The target is an acetyltransferase, an enzyme that transfers acetyl groups onto other molecules.

Target sequence: MITRRATVADARPIAAVQLRAWWRNYQDIVDTQHFLEWDEESRAAQWVDTLVTGLSETFVAEVAGSVCGFATVGPSREQDAAGDEGELWALYVDPPAQGAGVGTRLMAEAEQALRAAGHRAGVLRTLRDNGLARTFYERHGWSFVDGSAELHHWDTAHVLYRREL

Its site spans helices (including R43, Q46 and T53), strands (P75, E87, W89) and loops (W38, L55, S76 to Q79, H153). The binder is an 84-residue helical miniprotein, and every substitution is made in it.

Starting design: SNYEDAPNGKETYEKLEELDKEMRAFYKKIEKGEKTFQEIKEFEGKALPKLMDLRAKAAGVEGLKKPLEKATHTYYMIARRVLD

Predicted complex (target, then binder):
């Protein structure tokens, strides 16, 4: 397994992994009216924009030349974020590659990138009902922020986690 | 004050404040549930090139760093709704 910085050529593989992970993990949490947004062509176009603008950093994990996971970090997107606070914007592992340490390796890359950018703390949002993701973040030293539940645009709750870096 | 020493610094500062104000007003409507996914995507797509242009103009100008960070953060709050 190799981790590396993403390039624009990774936009479609990244979108495909993201959508497979959404379908595997979120289809029973998210109202079906939102499934129209889960379109690979639209997601790939958004990833092209994200990768070329330089407002965030994305890393991919490869196994046998195939992208099997990714993580994106950037400045915090929280409304009252301090300027020295960073954020894990996304971390997804392709469902067939889950359970093989890919997520742990991507988390290590993300934390290192947040530190290298000068952030002293990191935040992330995850769906409240995604128990597997919450357990994963807690195992990696992220702490649930009490009272942080907010409505996500998929009409379900998401919660905040924070870590000292 | 430091932005006044740069070519077009006052103009760039004013455009950053105007864009931030526009984005914050739009974000308030998102919070009230007054915008559809497609409307948010359309707004985000129009805001990004404006922000990237102003980011290029503010590059290396110390007095524009904070206004740029503010507008960039407001853009992230909106873009999150179409990138997550």
């Amino acid at each position: 397994m190799i981790t590396r910085r993403a390039t624009v050529a990774d936009a479609r593989p990244i979108a495909a992994v993201q959508l497979r992970a959404w379908w595997r993990n979120y289809q029973d949490i998210v109202d079906t009216q939102h499934f129209l947004e889960w379109d690979e062509e639209s997601r790939a176009a958004q990833w092209v924009d994200t990768l070329v603008t330089g407002l965030s950093e994305t890393f991919v994990a490869e196994v046998a030349g195939s992208v099997c996971g990714f993580a994106t970090v950037g400045p915090s997107r929280e409304q009252d974020a301090a300027g020295d606070e960073g954020e894990l914007w996304a971390l997804y592992v392709d469902p067939p590659a889950q359970g093989a340490g890919v997520g742990t390796r991507l988390m290590a890359e993300a934390e290192q990138a947040l530190r290298a950018a000068g952030h002293r703390a990191g935040v992330l949002r995850t769906l409240r009902d995604n128990g597997l993701a919450r357990t994963f973040y807690e195992r990696h030293g992220w702490s649930f922020v009490d009272g942080s539940a907010e409505l996500h645009h998929w009409d379900t709750a998401h919660v905040l986690y924070r870590r000292e870096l | 004050s430091n932005y006044e020493d740069a070519p077009n610094g006052k103009e760039t500062y004013e455009k950053l404040e105007e864009l931030d104000k526009e984005m914050r007003a739009f974000y308030k409507k998102i919070e009230k549930g007054e915008k559809t996914f497609q409307e948010i995507k359309e707004f985000e797509g129009k805001a990004l090139p404006k922000l990237m242009d102003l980011r290029a103009k503010a590059a290396g100008v110390e007095g524009l760093k904070k206004p740029l960070e503010k507008a960039t953060h407001t853009y992230y709050m909106i873009a999150r709704r179409v990138l997550d």

All structures here are computed, and each effect comes from comparing predicted interfaces rather than from measurement.

## Variant 1

Q: The starting design has no reliable placement on the target, so its contacts are unknown. Should E31T (helix 1) with D84S (the last residue) be predicted to gain binding?

A: No, predicted binding is neutral. S84 hydrogen-bonds to target H152 and, through its backbone, to Y92, without evident benefit. T31 makes no lasting contact.

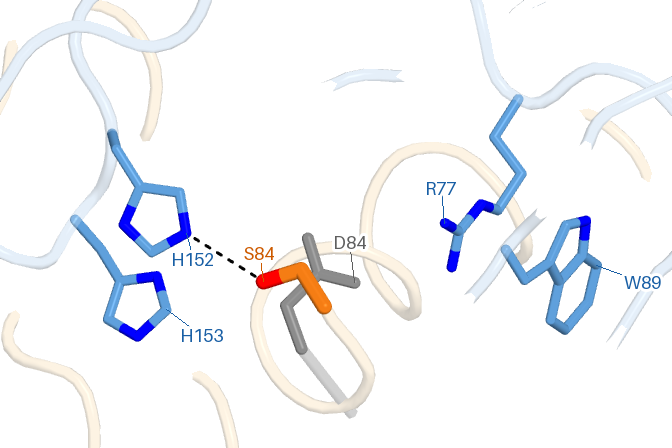
D84S near target R77, W89, H152 and H153, with the old side chain gray, the new one orange and target residues blue. Throughout, dashed lines are the polar contacts of just the one model drawn; the discussion ignores those that don't recur across predictions.

## Variant 2

Q: F37A (helix 2) and R81K (helix 3) shorten side chains with unknown partners. Which is predicted to bind more tightly, this variant or the running best?

A: The running best, still the starting design. Neither docks reliably, so contacts cannot explain the decline.

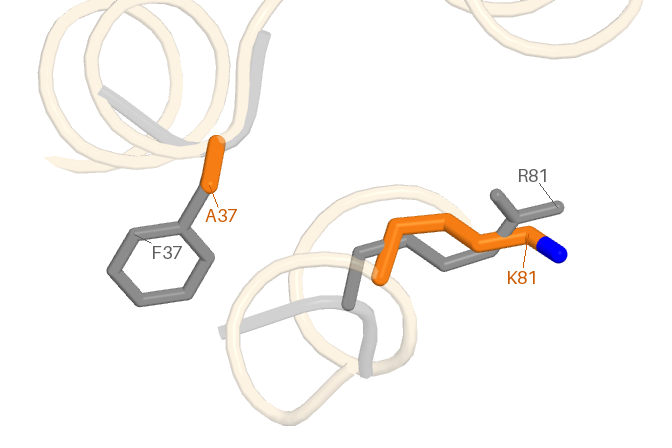
F37A and R81K, with the old binder laid onto the new pose and no target residue close enough to draw.

## Variant 3

Q: If we introduce F37Y and K41Q in helix 2, where contacts are undefined, should we expect improvement?

A: No, expect no meaningful change. Adding a hydroxyl and removing a charge leave the placement uncertain.

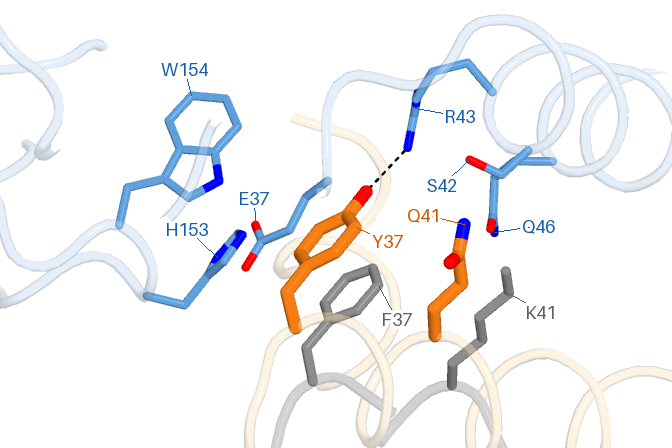
F37Y and K41Q near target E37, S42, R43, Q46, H153 and W154.

## Variant 4

Q: D84 has no known partner. Should D84Y alone be considered a predicted gain of binding?

A: No, modelled binding is neutral. Y84 rests against target W89 and A90, but this apparently adds little.

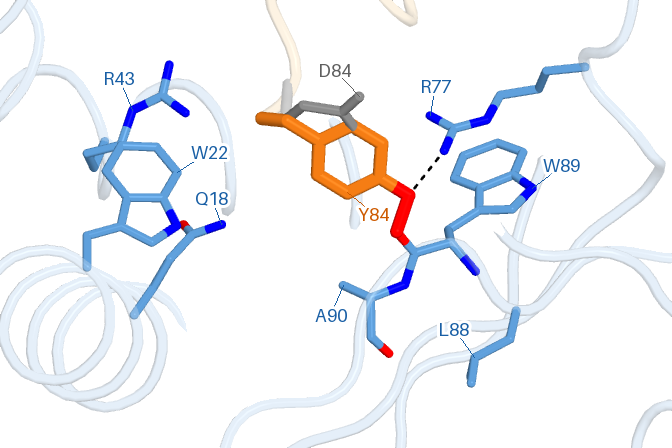
D84Y near target Q18, W22, R43, R77, W89 and A90.

## Variant 5

Q: Y76W enlarges a helix 3 ring whose contacts are unknown. Does the variant or the running best bind more tightly in the model?

A: The running best. Tryptophan may be too bulky, though the uncertain pose makes that a guess.

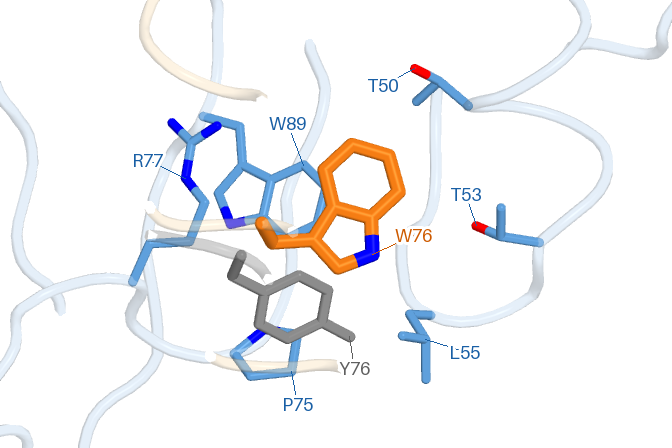
Y76W near target T50, T53, L55, P75, R77 and W89.

## Variant 6

Q: R55S (helix 2) and R81Y replace arginines with no established contacts. Should we expect the binder to improve?

A: No, expect about the same. The binder still finds no dependable position.

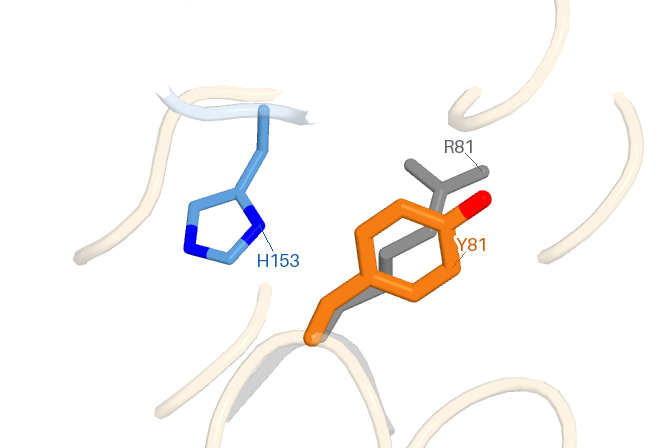
R81Y beside target H153.

## Variant 7

Q: V82, in helix 3, has no assigned partner. Is V82Y predicted to gain binding?

A: No, it is predicted to lose binding. The ring may be too large, but no trustworthy pose shows this.

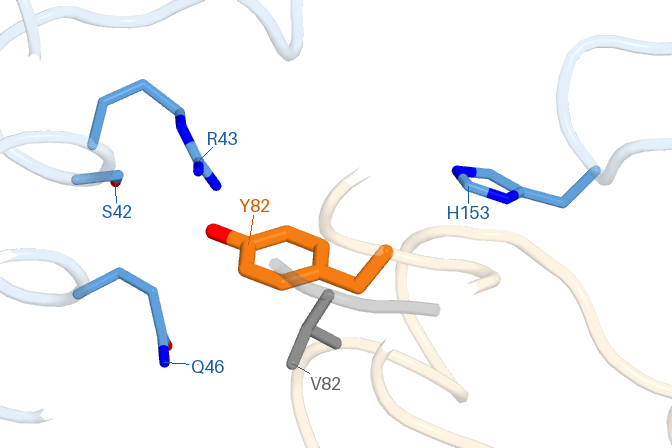
V82Y near target S42, R43, Q46 and H153.

## Variant 8

Q: N2D, in the opening loop, accompanies R81Y, and neither old residue has known contacts. Which is predicted to bind more tightly, this variant or the running best?

A: The variant, and both substitutions carry forward. Y81 lies against target H153 and hydrogen-bonds to it through its backbone, while D2 has no steady partner. Ring-against-ring contact plausibly helps, but R81Y brings no gain alongside R55S, so it cannot take sole credit.

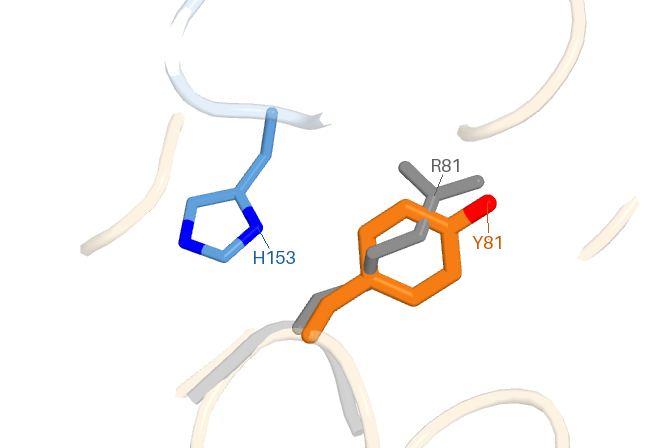
R81Y beside target H153.

## Variant 9

Q: Binder E31 grazes target Q79, and binder M77 rests against it. If we introduce E31I and M77F, should we expect improvement?

A: No, expect a large decline, with the reliable pose lost. Polar Q79 may tolerate flexible methionine better than a rigid ring, though either substitution could be responsible.

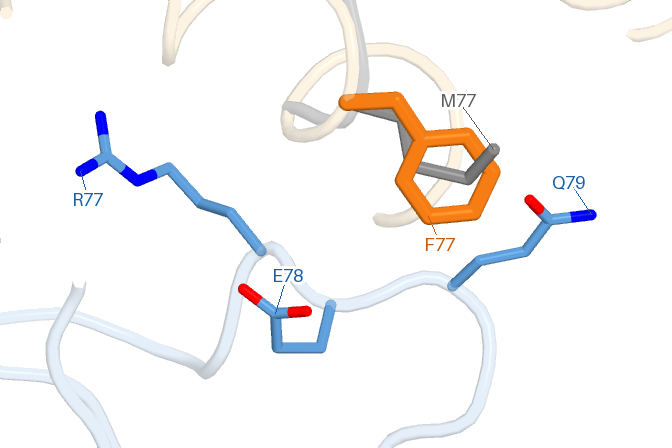
M77F near target R77, E78 and Q79.

## Variant 10

Q: Binder E44 brushes target Q46, while binder H73 contacts Q79 and hydrogen-bonds to the E78 backbone. Is E44K with H73Q a predicted gain of binding?

A: No, predicted binding is neutral. K44 hydrogen-bonds to target Q46 and forms a salt bridge with D49, and Q73 bonds to the S76 backbone instead. Losses may offset these gains: binder R55 leaves target L55, and binder R80 loses its salt bridge to E150 and sits near positive R77.

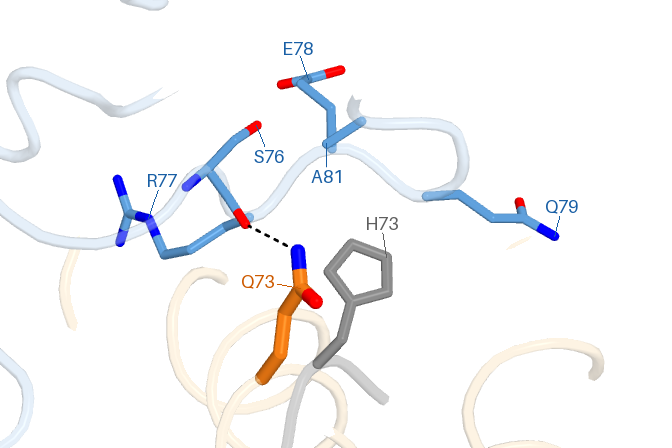
H73Q near target S76, R77, E78, Q79 and A81.

## Variant 11

Q: A59E (a loop) and A79L (helix 3) replace alanines with no steady target contact. Does this variant or the running best have tighter predicted binding?

A: The variant, and both substitutions are kept. L79 reaches target W89, while E59 stays unengaged. Binder Y75 also meets target L55 and binder K41 hydrogen-bonds to S42, although salt bridges from binder R80 to E150 and D84 to R77 disappear. Leucine covering the hydrophobic tryptophan is the likely benefit, but it is not tested alone.

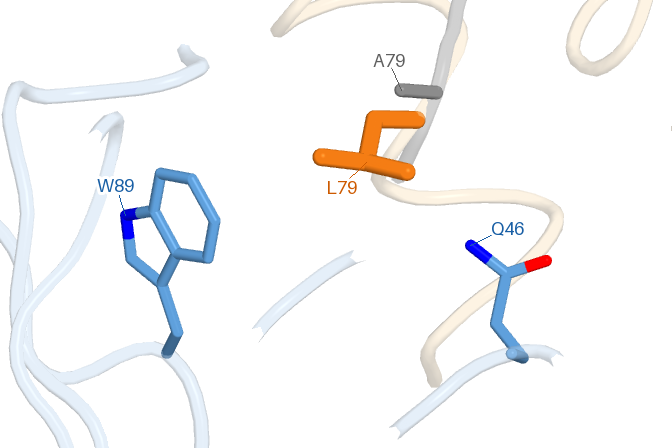
A79L near target Q46 and W89.

## Variant 12

Q: Binder Y76 nestles among target L55, P75, R77 and W89 and hydrogen-bonds to the L55 backbone. If we introduce Y76R, should we expect improvement?

A: Yes, a large improvement is expected, and R76 carries forward. It keeps the same partners and hydrogen bond. Elsewhere, binder F37 and K41 settle against target W38, K41 releases S42, and binder T72 reaches L55. Arginine's slender stem and flat, hydrogen-bonding tip may let the helices seat better than a ring does.

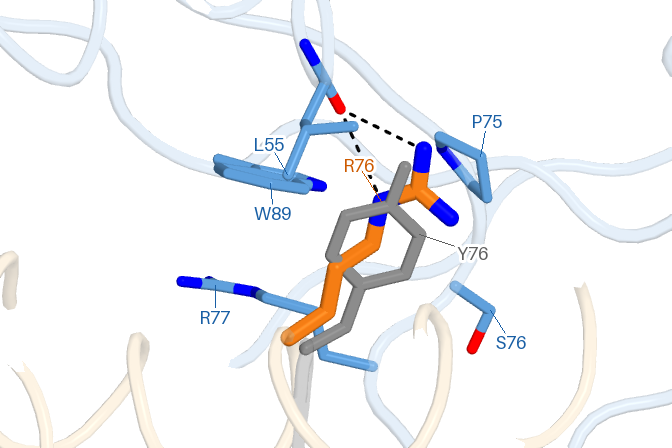
Y76R near target L55, P75, S76, R77 and W89.

## Variant 13

Q: In the running best, binder R55 leans on target L55, and D84 again forms a salt bridge with target R77. Is R55K with D84K predicted to gain binding?

A: No, it loses predicted binding. K55 has no lasting contact, and K84 trades the salt bridge for contact with target H152 and a bond from its backbone to Q18. Binder K41 and V82 leave W38, and T72 leaves L55. Both the charge reversal and the lost packing probably matter.

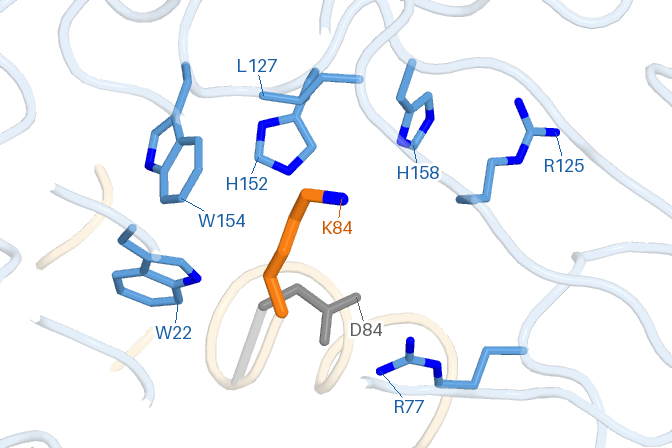
D84K near target W22, R77, R125, H152, W154 and H158.

## Variant 14

Q: Binder Q38 has no steady partner. Binder R80 forms salt bridges with target E78 and E87, lying against R77 and near R125, both positive. Which is predicted to bind more tightly, Q38Y with R80K or the running best?

A: The running best. Y38 contacts target E37 and hydrogen-bonds to the L36 and E37 backbone, but K80 keeps E78 while losing E87. Despite new contacts elsewhere, binder F37 and K41 leave W38, and H73 leaves R77. Lysine may span the acids less well than arginine, or Y38 may displace helix 2.

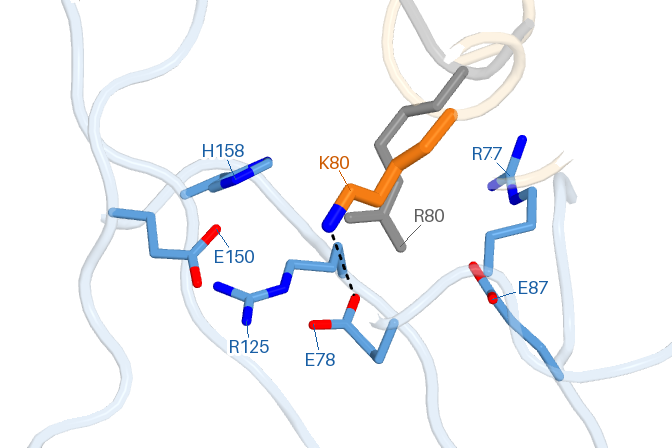
R80K near target R77, E78, E87, R125, E150 and H158.

## Variant 15

Q: Binder F37 touches target E37 and W38, while binder R76 sits among L55, P75, R77 and W89, bonded to the L55 backbone. Should we expect F37M with R76K to improve the binder?

A: No, expect a decline. M37 loses W38, and K76 loses P75 and the hydrogen bond. New bonds from binder K41 and R55 to the target backbone do not compensate. Positive charge alone seems insufficient at 76, though F37M may share the blame.

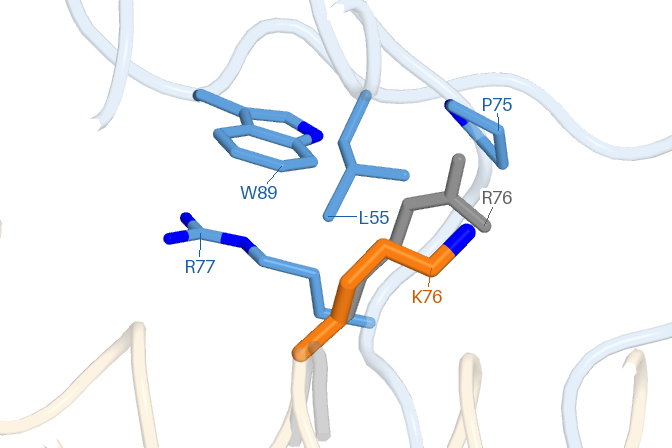
R76K near target L55, P75, R77 and W89.

## What the target favors

The best design is variant 12, combining N2D, A59E, Y76R, A79L and R81Y. It has a confidently modelled interface and far better predicted binding than the start.

Final design: SDYEDAPNGKETYEKLEELDKEMRAFYKKIEKGEKTFQEIKEFEGKALPKLMDLRAKAEGVEGLKKPLEKATHTYRMILRYVLD

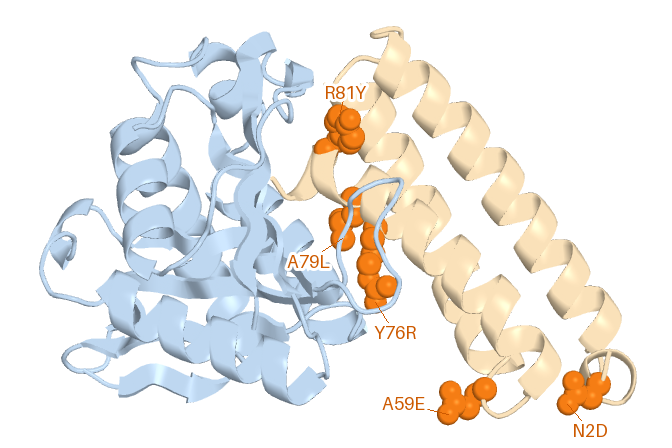
The final complex, with the target pale blue, the binder pale orange and side chains that differ from the start as orange spheres.

Helix 3 carries most of the interface. The predictions most clearly favor arginine at binder position 76, fitted among target L55, P75, R77 and W89. With less certainty, they favor leucine at 79 against W89, tyrosine at 81 against H153, methionine at 77 against Q79, arginine at 80 between E78 and E87, and aspartate at 84 facing R77. Binder L83 adds hydrophobic contact with W47 and W89. From helix 2, an aromatic F37 and the long K41 cover target W38, while R55 meets L55.

The predictions disfavor tryptophan at 76 and tyrosine at 82, both tried only in the uncertainly placed starting design. Paired substitutions also caution against phenylalanine at 77 and lysine at 55, 76, 80 or 84. Extra polar contacts bring no predicted gain in the variants that also give up packing on target W38 or L55.